Nanobody variants against an Amycolatopsis Mce-associated membrane protein

A lone tryptophan marks the binding site on this target, an Mce-associated membrane protein from Amycolatopsis. It sits in a helix, on a surface where helices, strands and loops bring together nonpolar and charged side chains. All structures and binding outcomes described here come from computation, not measurement.

Target sequence: MKAMTRIAAFLAAVATASAAWFGYSWWDASNDDGVARATVREEALQVGRQAVAALTTLDYRQAEQGYQNWLNLSGGALHDELARDREGGLGRIGQAKTVTTGRVVDAAVTEVDSGGGTAEVIASVELEVRPEGGEAVTKHNRFRAGLNRTPDGWRVTSLGQVPVTDTGKR

Starting nanobody sequence: EVQLVESGGGLVQPGRSLTLSCAASGIASVFTRDGWYRQAPGKQRELVAAISGVRTYYADSVKGRFTISRDNAKNSIYLQMNSLRPEDTALYYCARDDFFFEGHDYWGQGTQVTVSS

Here is the predicted structure of the unmutated complex.
Amino acid sequence: MKAMTRIAAFLAAVATASAAWFGYSWWDASNDDGVARATVREEALQVGRQAVAALTTLDYRQAEQGYQNWLNLSGGALHDELARDREGGLGRIGQAKTVTTGRVVDAAVTEVDSGGGTAEVIASVELEVRPEGGEAVTKHNRFRAGLNRTPDGWRVTSLGQVPVTDTGKR
Amino acid sequence: EVQLVESGGGLVQPGRSLTLSCAASGIASVFTRDGWYRQAPGKQRELVAAISGVRTYYADSVKGRFTISRDNAKNSIYLQMNSLRPEDTALYYCARDDFFFEGHDYWGQGTQVTVSS
Repeated sequence: MKAMTRIAAFLAAVATASAAWFGYSWWDASNDDGVARATVREEALQVGRQAVAALTTLDYRQAEQGYQNWLNLSGGALHDELARDREGGLGRIGQAKTVTTGRVVDAAVTEVDSGGGTAEVIASVELEVRPEGGEAVTKHNRFRAGLNRTPDGWRVTSLGQVPVTDTGKR
Repeated sequence: EVQLVESGGGLVQPGRSLTLSCAASGIASVFTRDGWYRQAPGKQRELVAAISGVRTYYADSVKGRFTISRDNAKNSIYLQMNSLRPEDTALYYCARDDFFFEGHDYWGQGTQVTVSS
């Protein structure tokens, strides 16, 4: 009787401690701000890749529709800059008569705000520029994109080419 | 076809300031990266400052002393150089990366800056 009671109490204590430890571990993992931040980072990466590809792509034959897509993808300072420059930008596209295609070959999130409302993405983009009736020219560029989260999704608020430390060699 | 013409170089004493200007024949867009490069005798050409969209970039050696700006209405790129040092002596080039529209990069002829100690 006493030995069975002590064995049963020990097994109950071990089971109780195990359940508490697993329950605490599960509760702690579910409330981890790091998991929430990793989810926001992944979303920002995916949206950033798609947005940078779209923002670096334009067909002069569909210039107005393409430019409107850029405006729809953008917010804040980038949107205002694109809107201000619309007439001039469409004029340059029409004069160049080029099809430019951006393909993101690699990307990374370099910053995510602690609240998850802003992010920064750097992307390696292969740009192909094909003039009307001519051969394509290809260059690898790096772009840095700032993103803001809105109720309707992420918007790109800044975009700029990252300078390379180039010696001027071809 | 973009043409770039630098001006504003000269001989100055250490600690003084200069403003370099670059007149460009084409309008910059959000996809146009403009920059200032410099080359001292016997050295490789190095990036000094760049502007692309709303973003600016500076070499560590000039941060806090130099400021790049772009005036799209005047189609001009500027480099404000403050607290000049003898090691800033170089031929300064304006450059435009307009690959997105033109498939080309463009360079100016350069303007000499000499800081005499």

Residues are numbered sequentially along each chain, not by an antibody scheme. Each variant is made from, and compared with, the best design so far, called the template.

Variant 1. Changing Ala50 to Val and Gly53 to Ala, both in CDR2, yields a binder predicted to grip the target less firmly than the template. Ala50 rests against target Pro163, whereas Val50 finds no stable partner. Gly53 grazes target Glu81 and Leu159, and Ala53 only the latter. Between them, binder Ser52 loses its packing against target Gly160 and its hydrogen bond to the Gln161 backbone. Extra bulk may push CDR2 off this strand, though neither substitution can be blamed alone.

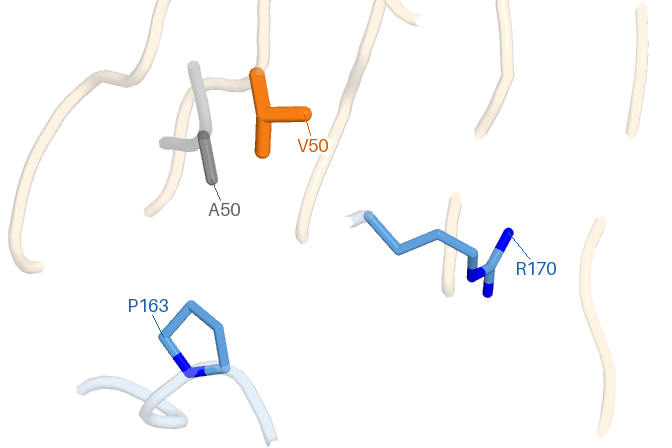
Ala50 to Val near target Pro163 and Arg170, with the old side chain in gray, the new one in orange and target residues in blue. Each close-up shows one of several predicted models, with close polar atoms joined by dashes; the text follows the consensus of the predictions, so the two can differ.

Variant 2. Given Phe101 to Gly in CDR3, the variant is expected to fall short of the template in binding. The Phe101 ring lies against Arg92 and Ile93 on a target helix, and with glycine the binder cannot be placed reliably. Removing the ring probably costs nonpolar packing and may also loosen the loop.

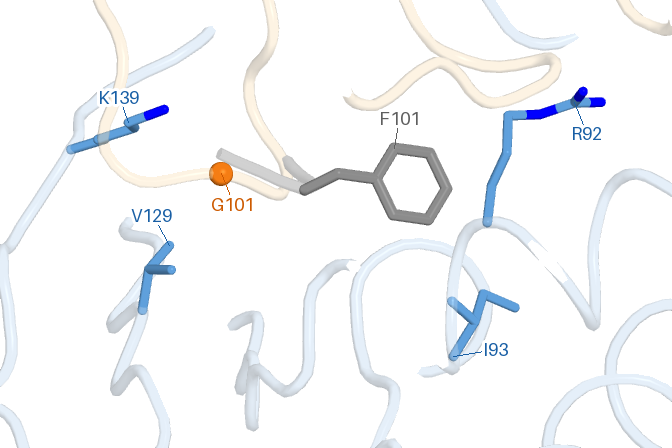
Phe101 to Gly, with target Arg92, Ile93, Val129 and Lys139.

Variant 3. If Phe99 in CDR3 is changed to Val, the binder is predicted to bind about as well as the template. Phe99 spans target Leu127, Val129, Val137, Thr138 and Lys139, while valine settles against Phe143 and Gln161. Elsewhere, binder Ile27 and Ala28 gain contacts with target Arg92, and binder Val54 with target Ser158. A smaller nonpolar side chain seems able to find compensating packing. The template keeps Phe99.

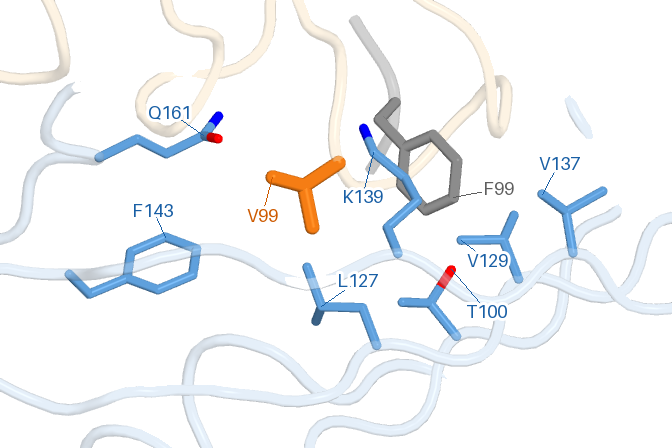
Phe99 to Val, with target Leu127, Val129, Val137, Lys139, Phe143 and Gln161.

Variant 4. Ser52 to His in CDR2 gives a binder with a weaker predicted hold than the template's. Serine sits against target Gly160 and hydrogen-bonds to the Gln161 backbone. Histidine keeps both interactions and adds packing against target Phe143 and Gln161, while binder Val54 meets target Ser158. The contacts do not explain the loss, although a ring may be awkward to accommodate so close to a strand.

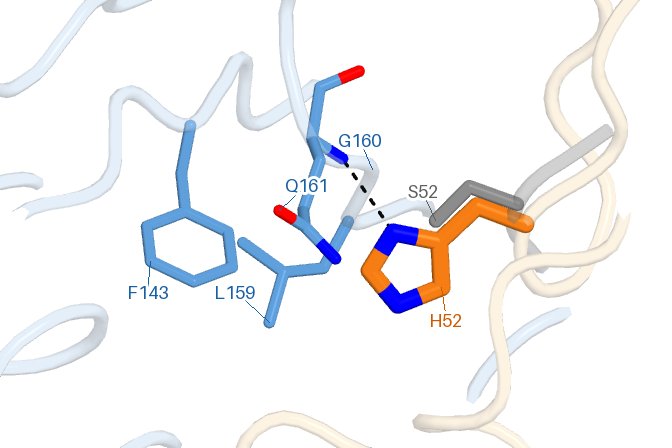
Ser52 to His, with target Phe143, Leu159, Gly160 and Gln161.

Variant 5. With Ser52 to Leu and Phe101 to Arg, the variant is expected to fall far short of the template. Its position on the target is uncertain, so any explanation rests on the old contacts. A leucine side chain cannot replace serine's hydrogen bond to target Gln161, and arginine would bring positive charge to where the ring met target Arg92 and Ile93. Either or both could be responsible.

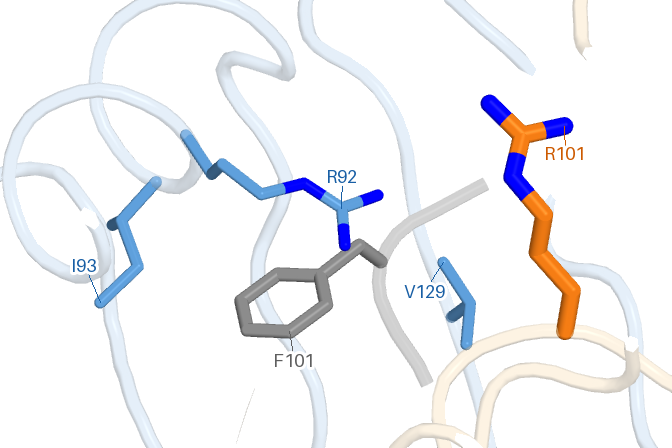
Phe101 to Arg, with the variant laid onto the template's pose beside target Arg92, Ile93 and Val129.

Variant 6. If Phe101 is changed to Tyr, modelled binding stays about the same. The ring moves from target Arg92 and Ile93 to Ala96, and binder Ile27 gains packing against target Arg92, Gln95 and Ala96. Taken with the glycine result, this suggests that a ring is useful along this helix and a hydroxyl is tolerated. The template is unchanged.

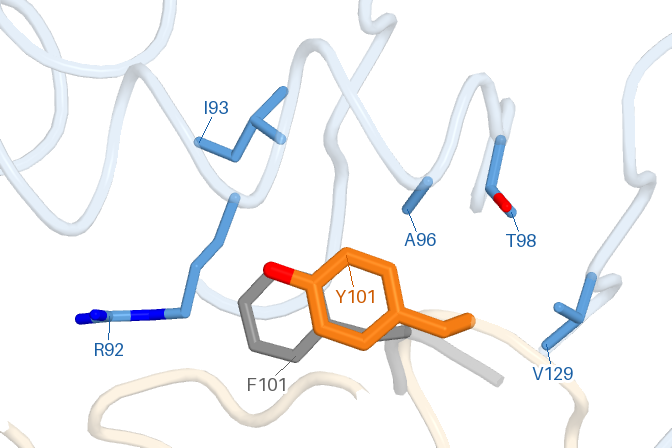
Phe101 to Tyr, with target Arg92, Ile93 and Ala96.

Variant 7. Phe99 to Glu yields a binder computed to grip less firmly than the template. The ring's packing around target Leu127, Val129 and Val137 gives way to a complex with no dependable arrangement. Although target Lys139 offers an opposite charge nearby, stripping water from a carboxylate on this largely nonpolar patch probably costs more than pairing could return.

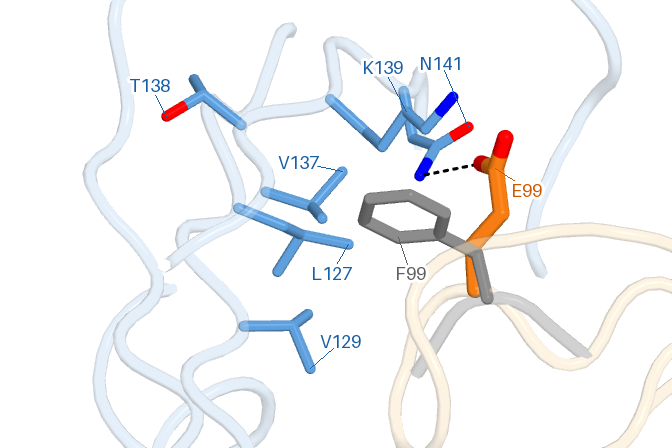
Phe99 to Glu, with target Leu127, Val129, Val137 and Lys139.

Variant 8. Given Gly53 to Lys, the variant is expected to bind less well than the template. Glycine makes only glancing contact with target Glu81 and Leu159, and the lysine variant has no well-defined placement, so there is no evidence of pairing with Glu81. The loop may need glycine's small size or backbone freedom, which would also fit variant 1.

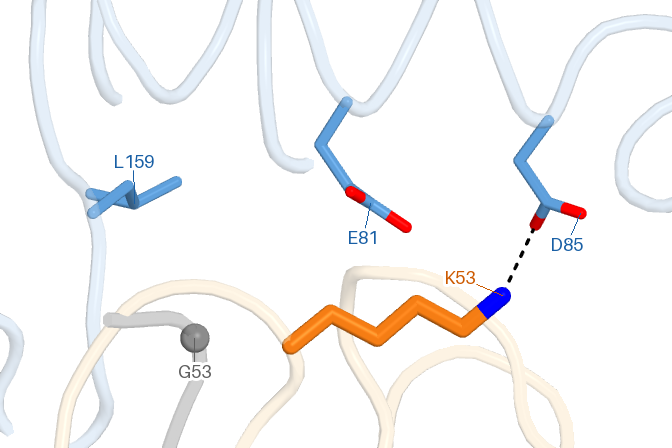
Gly53 to Lys, with target Glu81, Asp85 and Leu159.

Variant 9. If Phe100 in CDR3 is changed to Lys, the binder is predicted to bind far worse. Phe100 nestles among target Thr56, Trp70 and Thr100, and its backbone hydrogen-bonds to that last threonine. With lysine, no trustworthy pose emerges. The likely cause is a charged group in a pocket that suits a nonpolar one.

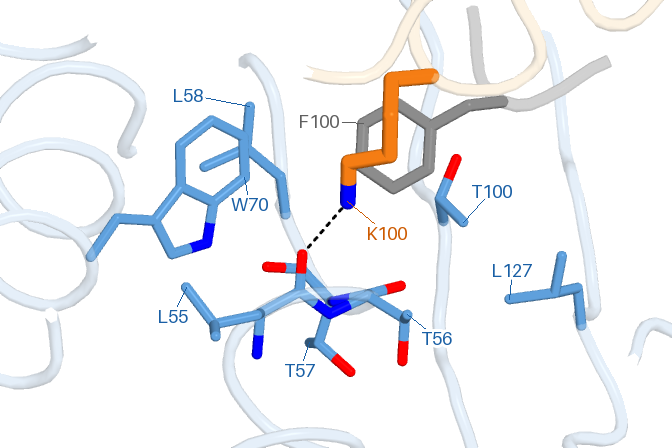
Phe100 to Lys, with target Thr56, Leu58, Trp70 and Thr100.

Variant 10. Phe100 to Asp produces a binder with a far weaker predicted grip than the template's. The ring that met target Thr56, Trp70 and Thr100 is gone, and the binder's placement is again unresolved. Since both signs of charge fare badly, the pocket appears to need nonpolar filling.

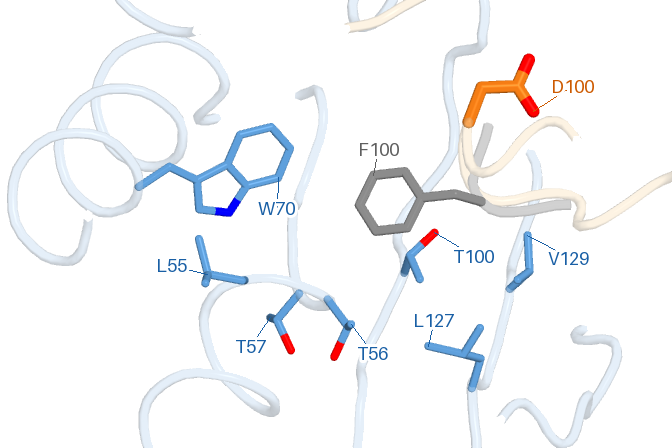
Phe100 to Asp, with target Thr56, Trp70 and Thr100.

Variant 11. Given Arg55 to Phe in CDR2, the variant is expected to surpass the template in binding. Arg55 forms a salt bridge with target Glu120 and a hydrogen bond with Ser158, but it also lies against target Arg144, a like charge. Phenylalanine gives up those polar bonds and covers target Arg144, Ser158, Leu159 and Gly160. Relief from repulsion and broader packing on the strands plausibly outweigh the lost salt bridge. This variant becomes the template.

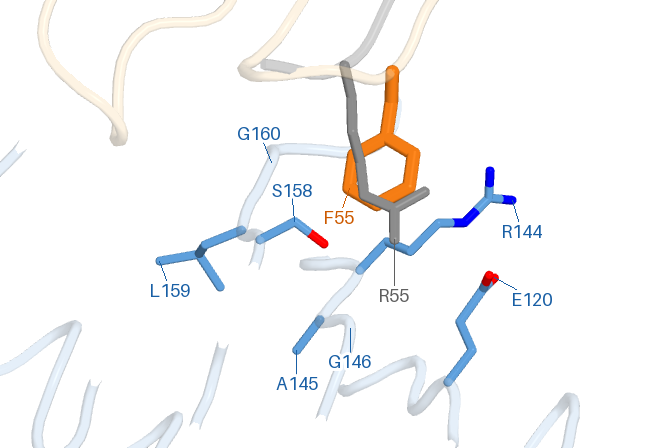
Arg55 to Phe, with target Glu120, Arg144, Ser158, Leu159 and Gly160.

Variant 12. If Val54 to Ala in CDR2 and Glu102 to Ser in CDR3 are made together, the binder is predicted to bind better. Position 54 only brushes target Ser158, before and after. Glu102 has a salt bridge to target Arg92, which serine exchanges for a faint contact with target Val129. These contacts do not account for the gain, and neither substitution is tested alone. Both pass into the template.

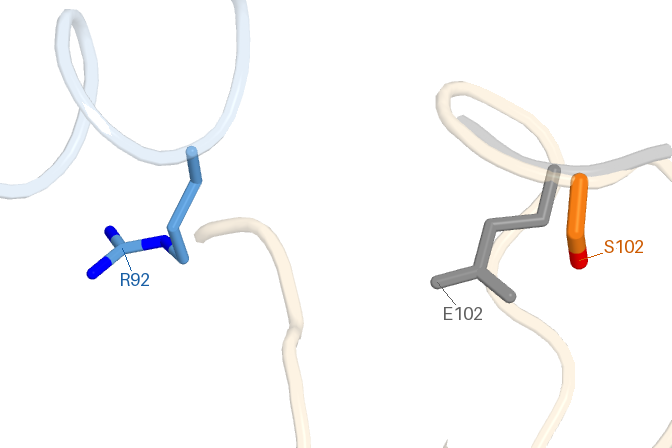
Glu102 to Ser, with target Arg92.

Variant 13. Combining Phe31 to Glu in CDR1 with Phe99 to Ser yields a binder modelled to hold the target far less firmly than the template does. Phe31 touches target Trp70 and Leu159, while glutamate lies against target Leu78, near the like charge of Glu81. Phe99, which in this template meets target Leu127 and Lys139, becomes a serine hydrogen-bonded to that lysine. Binder Ala50, Phe55 and Phe100 lose some packing, although Val30 and Phe100 gain other contacts. Replacing nonpolar rings with polar groups probably drives the decline, but the share of each is unknown.

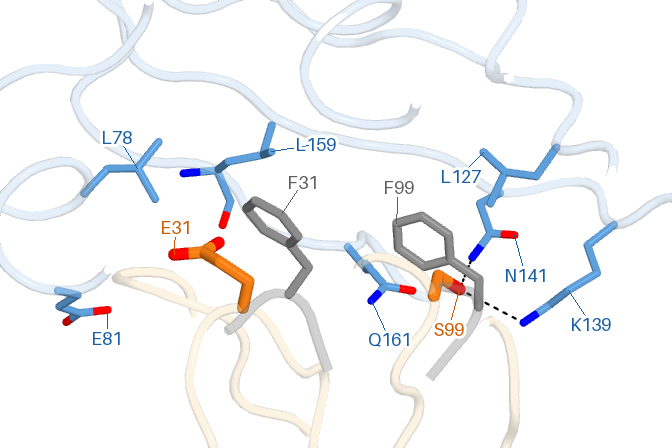
Phe99 to Ser and Phe31 to Glu, with target Leu78, Glu81, Leu127, Lys139 and Leu159.

Variant 14. With Phe99 to Gln, binding is expected to fall far below the template's. Glutamine stays against target Lys139 but leaves Leu127. The salt bridge from binder Asp97 to target Lys139 also disappears, as does the contact of binder Ala50 with target Pro163. Because valine is tolerated here while glutamate and glutamine are not, nonpolar character seems to matter more than the ring itself.

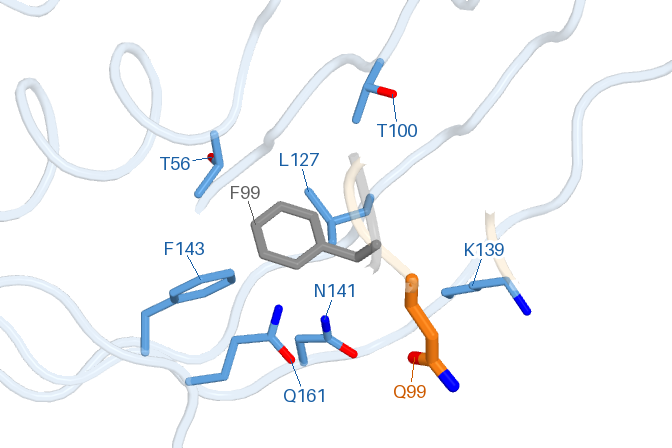
Phe99 to Gln, with target Leu127, Lys139, Phe143 and Gln161.

Variant 15. If Tyr57 in CDR2 is changed to Phe, the binder is predicted to bind about equally well. Both rings lie along target Val162 and Pro163, and phenylalanine also reaches Gln161. The hydroxyl appears to contribute little, and the template retains Tyr57.

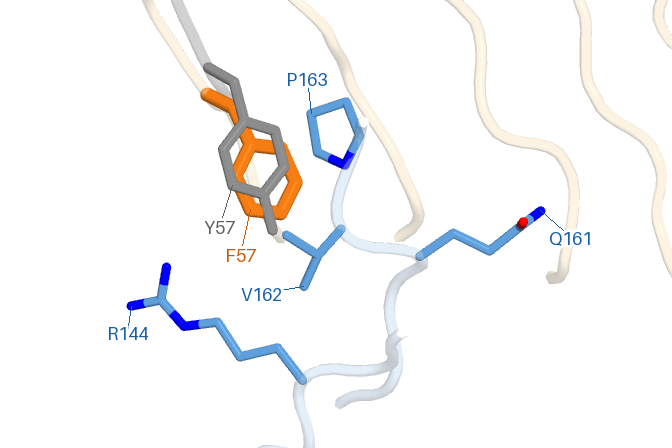
Tyr57 to Phe, with target Arg144, Gln161, Val162 and Pro163.

Variant 16. Phe100 to Leu yields a binder predicted to grip more firmly than the template. Leucine preserves the contacts with target Thr56, Trp70 and Thr100, reaches target Leu58 and adds a backbone hydrogen bond to target Thr98. Binder Phe101 also gains contact with target Leu58, while Phe99 parts from target Lys139. The compact, branched side chain may let CDR3 seat more closely while keeping the pocket nonpolar. Leu100 is carried forward.

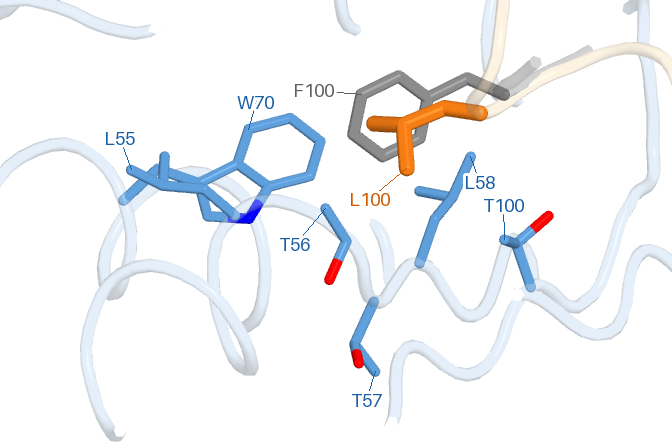
Phe100 to Leu, with target Thr56, Leu58, Trp70 and Thr100.

Variant 17. Given Arg33 to Ser in CDR1, the variant is expected to roughly equal the template in binding. Arginine rests against target Gln161 and Pro163, and serine retains only Gln161. The long, charged side chain seems to bring little net benefit. Arg33 stays in the template.

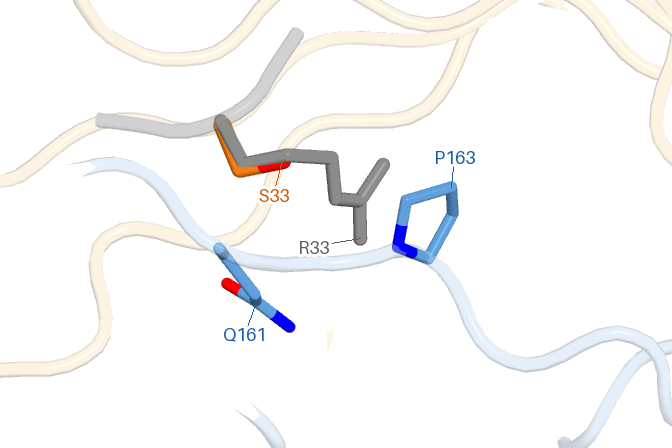
Arg33 to Ser, with target Gln161 and Pro163.

Variant 18. If Leu100 is changed to Tyr, the binder is predicted to bind worse. Tyrosine keeps leucine's contacts and adds a hydrogen bond to the backbone of target Leu55. However, binder Phe31 moves off target Leu55 and Trp70 and onto Leu78. The larger side chain may crowd Phe31 away from the tryptophan, at a cost the new bond does not repay.

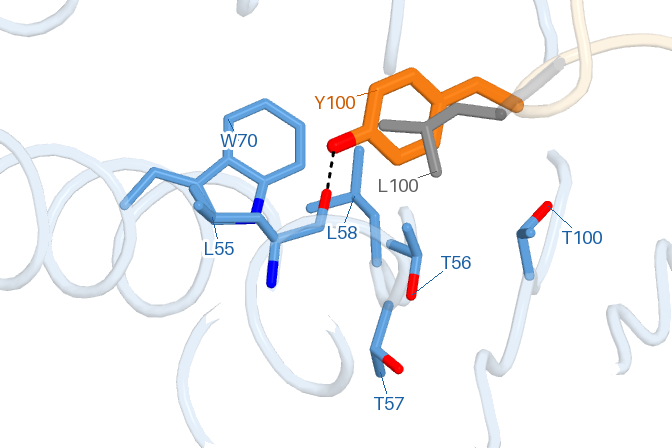
Leu100 to Tyr, with target Leu55, Thr56, Leu58, Trp70 and Thr100.

The best design overall is variant 16, which carries Val54 to Ala, Arg55 to Phe, Phe100 to Leu and Glu102 to Ser. It is predicted to bind far better than the starting nanobody, and its interface is modelled with confidence.

Final sequence: EVQLVESGGGLVQPGRSLTLSCAASGIASVFTRDGWYRQAPGKQRELVAAISGAFTYYADSVKGRFTISRDNAKNSIYLQMNSLRPEDTALYYCARDDFLFSGHDYWGQGTQVTVSS

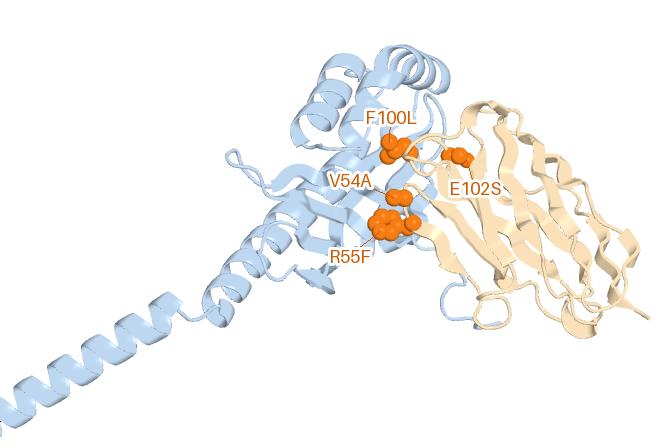
The whole final complex, with the target in pale blue, the binder in pale orange and the side chains that differ from the start as orange spheres.

For this target, the predictions favor a nonpolar stretch in CDR3. Binder position 100 fills the pocket at target Trp70, where leucine does best of the residues tried. Position 99 suits phenylalanine or valine against the target's strands, and position 101 suits phenylalanine or tyrosine along the helix bearing target Arg92 and Ala96. Binder Phe31 shares Trp70 and seems worth preserving, though it is never changed alone.

In CDR2, the predictions favor phenylalanine over arginine at position 55, beside target Arg144, and small residues at 50, 52 and 53, with Ser52 bonding to the backbone of target Gln161. Position 57 accepts either ring tried, position 33 accepts arginine or serine, and Ala54 and Ser102 are supported only as a pair. The changes to avoid are charge or tyrosine at 100, polar side chains at 99, glycine at 101 and added bulk at 52 or 53. An extra hydrogen bond or salt bridge is a poor guide to predicted binding here, and nonpolar side chains that fit without displacing their neighbours appear to count for more.